Editing a nanobody against a streptococcal thioredoxin family protein

The target is a thioredoxin family protein from Streptococcus uberis, possibly just one domain of it: MTQKKIKELISQNNNNIIYIGRRSCPYCQQFITTLEPSILKTQAKIYYLNTEEKDKELFDFADKYQIKEIPQLLVFRENEIVEKYDRSTNQEGLIDFLKKYN

The starting nanobody and first baseline, numbered sequentially like the target: QVQLVESGGGLVQAGGSLTLSCVASGRTVSDFTMGWFRQAPGKEREFVAAILVLSGITNYADSVKGRFTISRDDAKNTVYLQMNSLKPEETAVYYCAARDASSLKGGVNGFEYWGQGTQVTVSS

Co-folded model of the target and the binder:
Amino acid sequence: MTQKKIKELISQNNNNIIYIGRRSCPYCQQFITTLEPSILKTQAKIYYLNTEEKDKELFDFADKYQIKEIPQLLVFRENEIVEKYDRSTNQEGLIDFLKKYN
Amino acid sequence: QVQLVESGGGLVQAGGSLTLSCVASGRTVSDFTMGWFRQAPGKEREFVAAILVLSGITNYADSVKGRFTISRDDAKNTVYLQMNSLKPEETAVYYCAARDASSLKGGVNGFEYWGQGTQVTVSS
């Protein structure tokens, strides 16, 4: 997903769920085994920000929103983080989070 | 753009097996959630199976669980549907489909790219 598309999505006056991660990250690999089945169960709409190829715009985005670790699952509205998913919860907690913002 | 071409359809007796192939070109199958759908005459197209883009986890329609297997071979840029214990009601045109990883949609909708389909006919 391009930085132009990200800026468009996060600025909207509706909630948008953004998954931030990359395939080469072991923690991301573990998280997606729960995330993708939960997306299917909830029919949630989530946008993927792939961090595999790092550039200045990705770095500036991460710095602006103080994203220091991946994976992250964040809800944006009007350029603000509304909520950050707490990865210490189980799949039921993830499903509840996705339903809340679906 | 990605182009998808199905093959392996044909006539098979009830209880038999068939393997469908979907060869992709233009982009790699690992960039997509890949799926199989089918459409019987006079019916709406229905979901059969998918392999998820990020996890590689497979998802099946209840009617085919335990009998069908979706798999992916990235080196050949090909997705397969192994169909075992086929039933006459599974007679349909089978379609390969792809959904881009940029949107992780929570359903069997939003597939953007479609093959032309391959006919599967299961005789009693």

All structures and outcomes here come from computer prediction, not from an experiment.

Binder I57, in CDR2, rests against target P37. Does I57L raise predicted binding? It doesn't; binding is about flat, and the baseline stays. Leucine keeps P37 and also reaches target T33, but this exchange of similar hydrophobic side chains brings no evident gain.

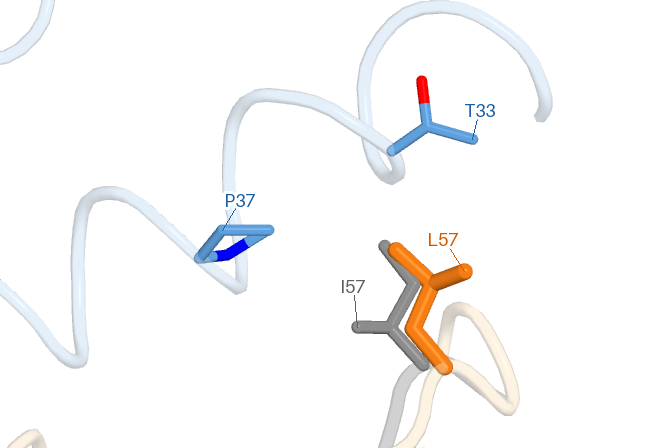
I57L beside target T33 and P37, with the old side chain gray, the new one orange and target residues blue. Throughout, dashed lines are the polar contacts of just the one model drawn; some don't hold up in repeat predictions, and the text doesn't count them.

Binder S30, in CDR1, hydrogen-bonds through backbone to target R23. Binder L54, in CDR2, touches target Y19, I32, E36 and Y48, with a backbone hydrogen bond to E36. Do S30A and L54I reduce predicted binding? Yes, sharply, and the mutant cannot be placed reliably. Isoleucine branches nearer the backbone and may fit leucine's site poorly, though S30A could contribute.

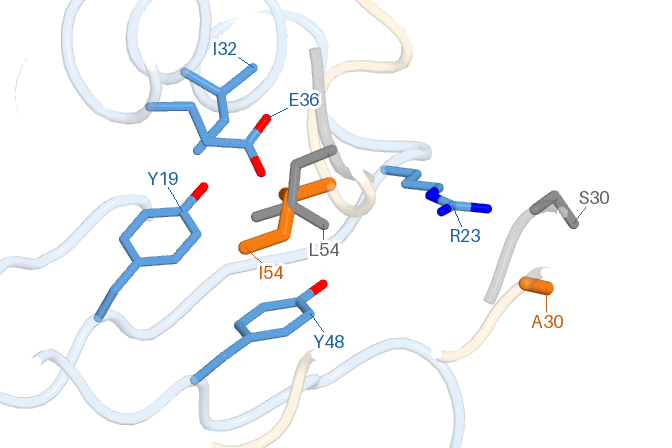
L54I and S30A with target Y19, R23, I32, E36 and Y48.

Binder N59, in CDR2, lies against L40 on a target helix. What does N59Y do to the modelled interaction? It loosens it. The binding position becomes uncertain, leaving no contacts to explain why.

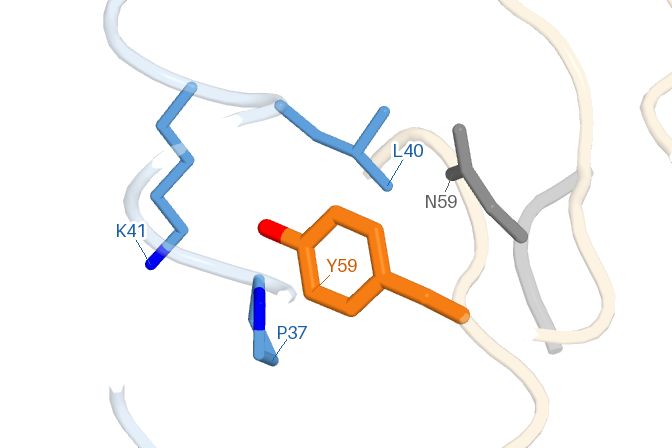
N59Y with target P37, L40 and K41.

Binder S103, in CDR3, only grazes target K45, I46 and Y47. Is S103T together with N59Y, at the L40 contact, a predicted downgrade? No, an upgrade, and this mutant becomes the baseline. Y59 meets L40 and T103 settles against K45, although binder G106 loses its backbone hydrogen bond with target A44. Since N59Y alone does worse, threonine makes the difference here, perhaps through its extra methyl group.

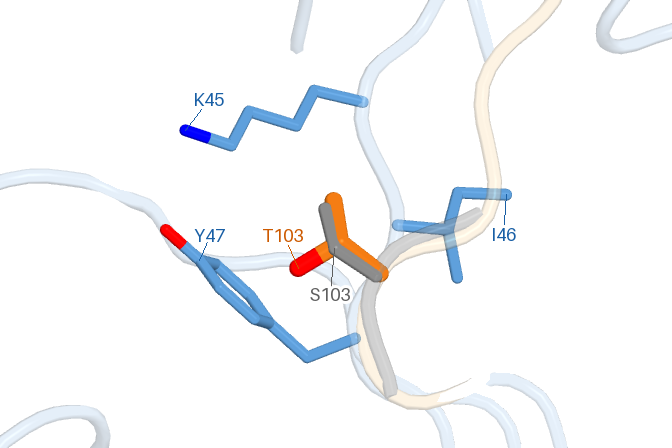
S103T with target K45, I46 and Y47.

In CDR3, binder L104 touches target I39 and Y48 and pairs backbones with I46, while binder G106 brushes target I39, L40, Q43 and A44. Say whether L104R with G106V raises predicted binding. It doesn't; it lowers it greatly, and no dependable complex emerges. A charge among hydrophobic residues or a stiffer loop could be responsible.

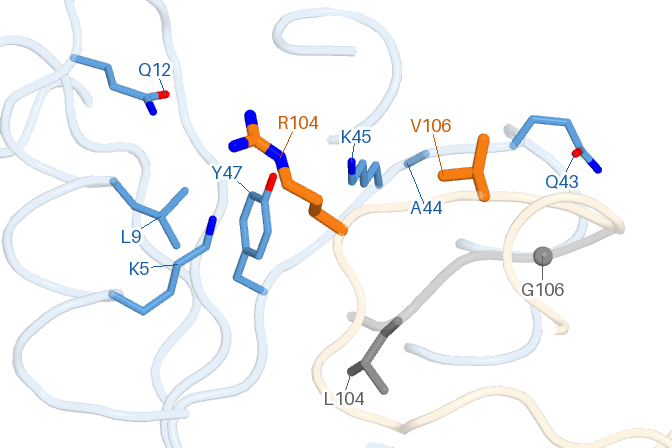
L104R and G106V, laid onto the earlier pose, near target Q43, A44, K45 and Y47.

Binder T103 leans on target K45, and L104 on target I39 and Y48. Do T103I and L104D reduce computed binding? Yes, severely. The nanobody shifts: I103 meets target I39, L40 and Q43, while D104 finds no lasting partner. New contacts form elsewhere, but binder I57 leaves P37 and binder S102 loses its backbone bond with target Y48. Aspartate probably suits leucine's oily site badly, though neither edit is isolated.

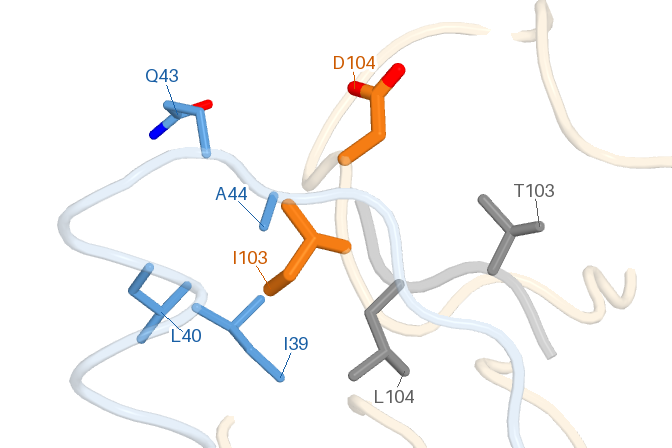
L104D and T103I by target I39, L40, Q43 and A44, with the old binder laid onto the new pose.

What does L104Y alone, at the binder's contact with target I39, I46 and Y48, do to the predicted interaction? It loosens it drastically, leaving the placement unresolved. A broad, rigid ring may not fit where leucine does.

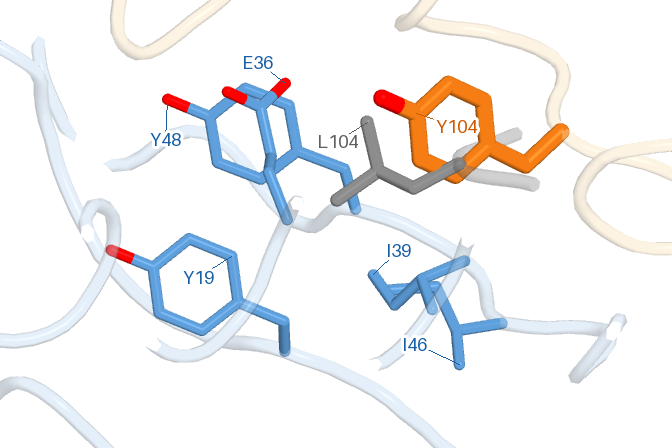
L104Y with target Y19, E36, I39, I46 and Y48.

Binder K105, in CDR3, lies against K45 in a target loop. Should K105F count as a predicted downgrade? No, it is an upgrade and the new baseline. Phenylalanine touches both K45 and target Q43, and binder G106 gains a backbone hydrogen bond to Q43. The edit likely removes repulsion between two lysines while covering the target lysine's hydrocarbon stem.

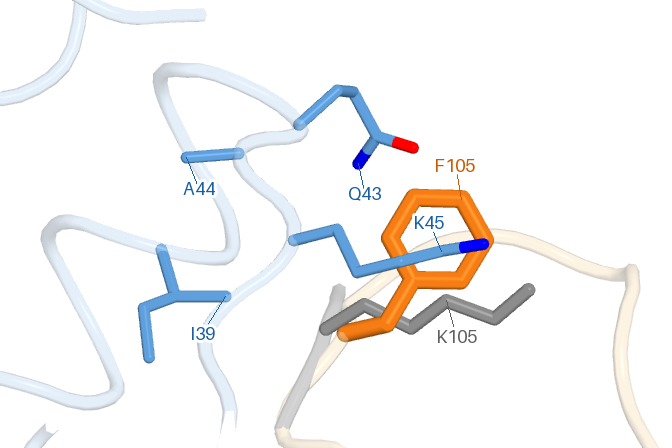
K105F with target I39, Q43, A44 and K45.

In CDR2, binder L52 contacts target E36, and T58 skims target L40. Do L52W and T58V raise predicted binding? They don't; it falls steeply, with no trustworthy arrangement of the pair. Tryptophan may crowd the target helix, but the valine's share is unknown.

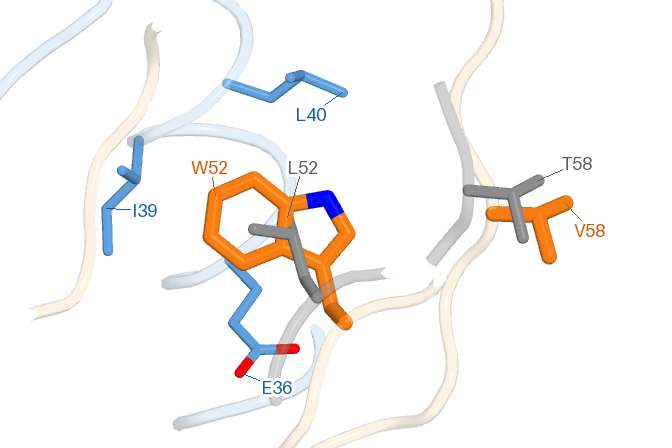
L52W and T58V with target E36, I39 and L40.

Binder L104 now touches target I39, I46 and Y48. Does L104G reduce modelled binding? Yes, heavily, and the nanobody has no settled position. Glycine could still offer backbone hydrogen bonds, so the loss suggests that the side chain is needed to fill this site or steady the loop.

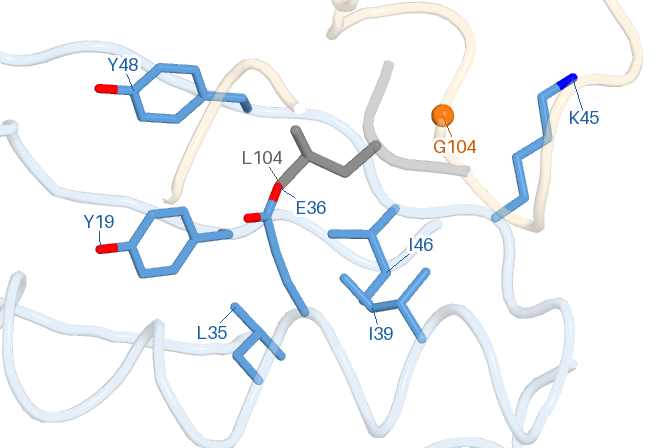
L104G with target Y19, I39, I46 and Y48 among its neighbours.

Binder Y59 and T103 touch target L40 and K45, respectively. Say what reverting both, with Y59N and T103S, does to the predicted interaction. It loosens it greatly. N59 still meets L40, but S103 only brushes target I46 and Y47. Binder L104 gains target Y19, while G106 loses its bond to Q43. The earlier pair of edits evidently still matters alongside F105.

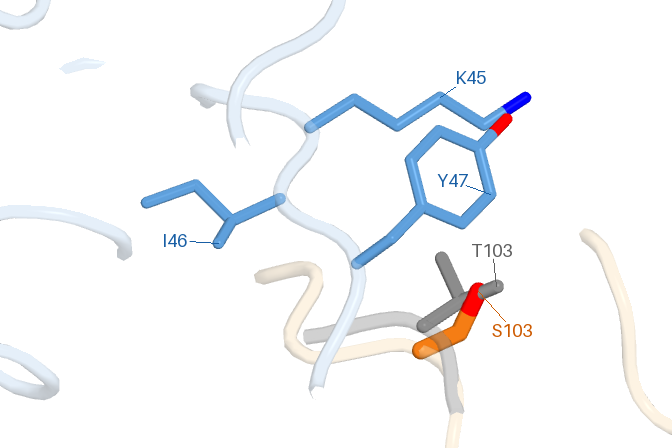
T103S with target K45, I46 and Y47.

Binder S102, in CDR3, touches target M1 and pairs backbones with Y48, while Y59 covers target L40. Is Y59D with S102G a predicted downgrade? Yes, a large one. D59 keeps L40 and G102 keeps the backbone bond, but the M1 contact goes, and binder F105 leaves Q43. A charge beside leucine or a floppier loop might explain the drop.

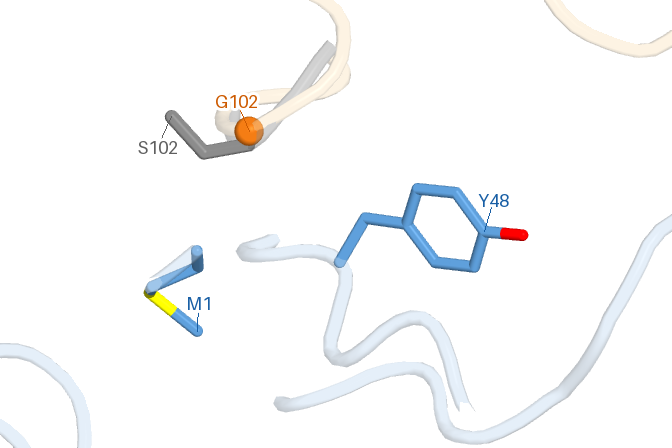
S102G with target M1 and Y48.

Does L104F, replacing the binder leucine against target I39, I46 and Y48, raise computed binding? It doesn't; it lowers it sharply, and no reliable complex is found. Phenylalanine lacks tyrosine's hydroxyl yet also fares badly, which suggests that shape matters as well as hydrophobicity.

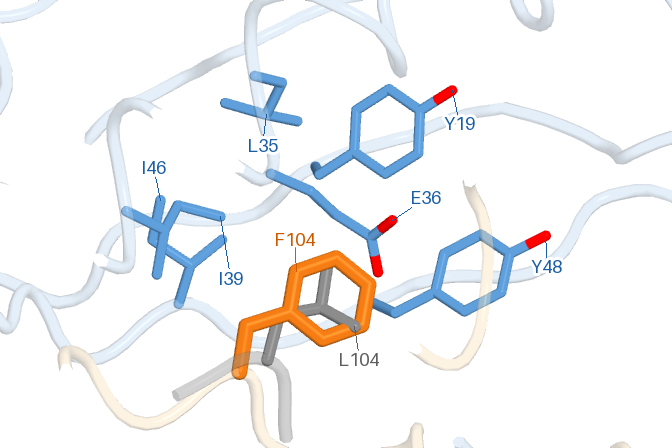
L104F with target Y19, L35, E36, I39, I46 and Y48.

Binder T103 touches target K45, and F105 touches Q43 and K45. Do T103L and F105M reduce predicted binding? No, they increase it, and both enter the baseline. L103 spans K45 and target Y47, while M105 keeps only K45. Binder L104 trades target I39 for Y19, and G106's bond to Q43 disappears. Two nonpolar chains may fit around K45 more comfortably, but neither edit can be credited alone.

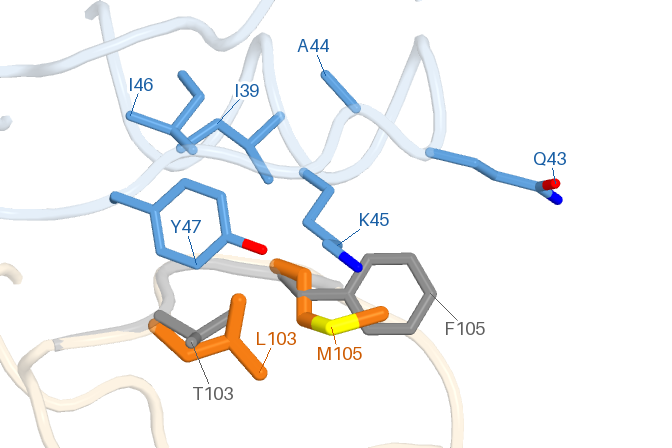
F105M and T103L with target Q43, K45 and Y47 among their neighbours.

Binder L54 sits among target Y19, I32, E36 and Y48, and L103 against K45 and Y47. What do L54I and L103S do to the modelled interaction? They loosen it severely, and the placement is uncertain. Both mutants containing L54I lose badly, which casts suspicion on it, but serine at 103 also gives up nonpolar surface.

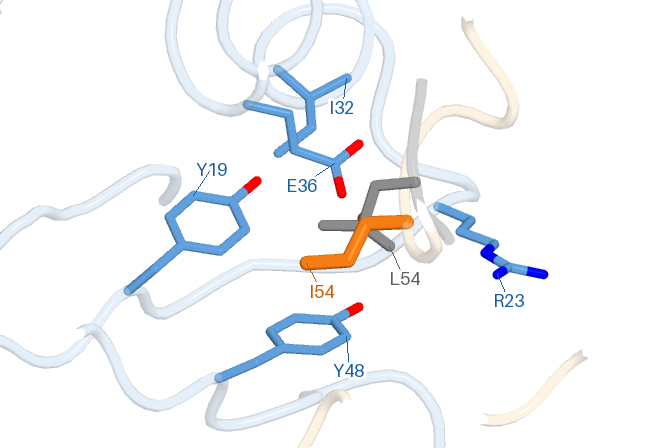
L54I with target Y19, R23, I32, E36 and Y48.

Binder L104 contacts target Y19, I46 and Y48, and G106 grazes target I39, L40 and A44. Is L104S with G106R a predicted downgrade? Yes, a steep one, with no convincing binding position. Small, polar serine probably leaves leucine's site unfilled, and arginine may lack room.

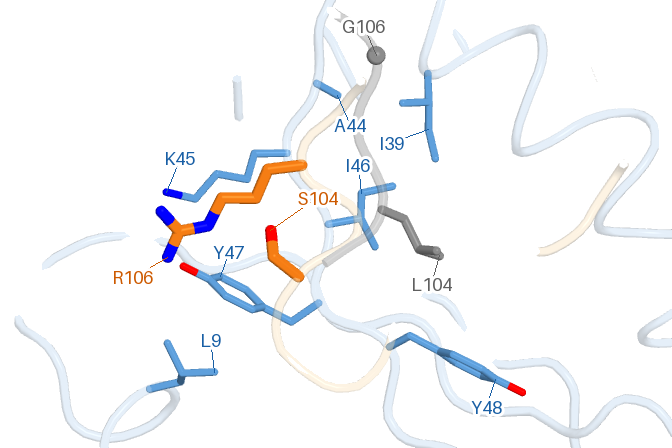
L104S and G106R, laid onto the earlier pose, near target I39, A44, I46 and Y48.

Consider L54G, at the binder's contact with target Y19, I32, E36 and Y48, together with G106R, near target I39, L40 and A44. Do they raise predicted binding? They don't; it drops greatly, and the complex is unresolved. Removing leucine plausibly empties a hydrophobic site, although arginine could also be to blame.

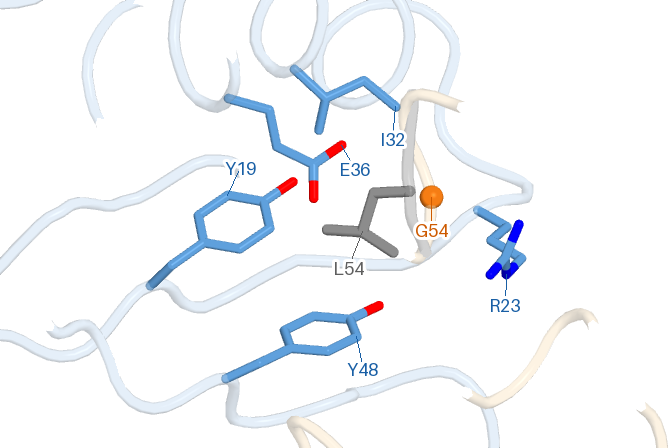
L54G, laid onto the earlier pose, with target Y19, R23, I32, E36 and Y48.

Binder Y59 rests on target L40. Does Y59R reduce computed binding? Yes, it reduces it. Arginine still touches L40, while binder L104 moves from target Y19 back to I39. In this baseline, a ring may cover L40 better than a flexible, charged chain.

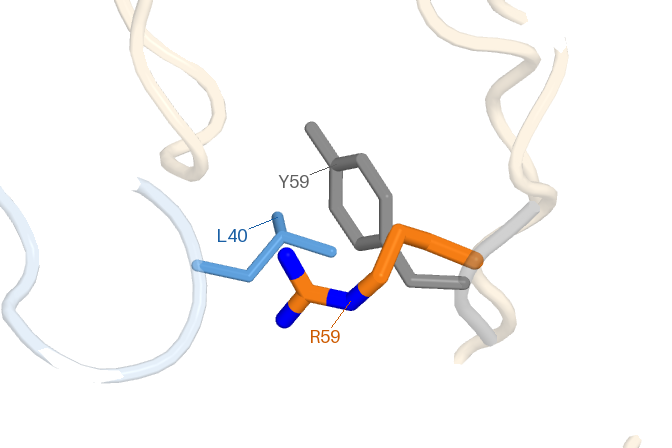
Y59R with target L40.

The best design carries N59Y, S103L and K105M, and is predicted to bind far better than the start, with a confidently modelled interface: QVQLVESGGGLVQAGGSLTLSCVASGRTVSDFTMGWFRQAPGKEREFVAAILVLSGITYYADSVKGRFTISRDDAKNTVYLQMNSLKPEETAVYYCAARDASLLMGGVNGFEYWGQGTQVTVSS

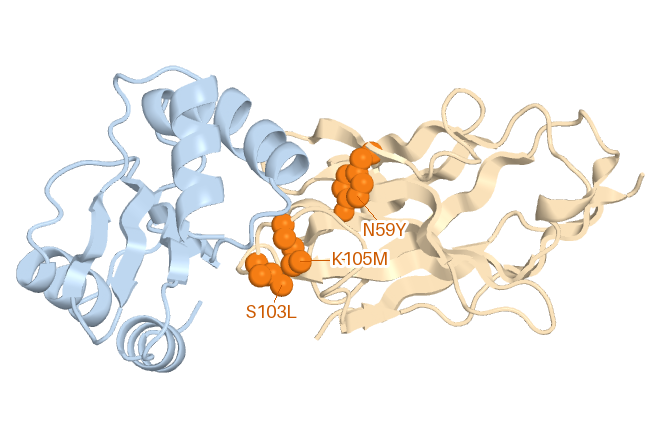
The final complex, with the target pale blue, the binder pale orange and side chains that differ from the start as orange spheres.

Against this target, the predictions favor keeping binder L104, which meets target Y19, I46 and Y48. Glycine and aromatic rings there each cost heavily, as do mutants containing charged or polar replacements. Binder L54, against target Y19, I32, E36 and Y48, also looks worth keeping, as do L52 and G106, though these three are only changed alongside other edits.

Around target K45, the predictions favor nonpolar side chains: leucine at binder 103 with methionine at 105, in place of serine and lysine. Tyrosine at binder 59 suits target L40 once 103 is threonine or leucine, and arginine does less well. Binder 57 accepts isoleucine or leucine against target P37.

The favored design also retains hydrogen bonds from binder S30 and V53 to target R23, from L54 and S55 to target E36, and from the backbones of S102 and L104 to those of target Y48 and I46. The predictions favor preserving that framework and avoiding charges or poorly fitting shapes at the hydrophobic contacts.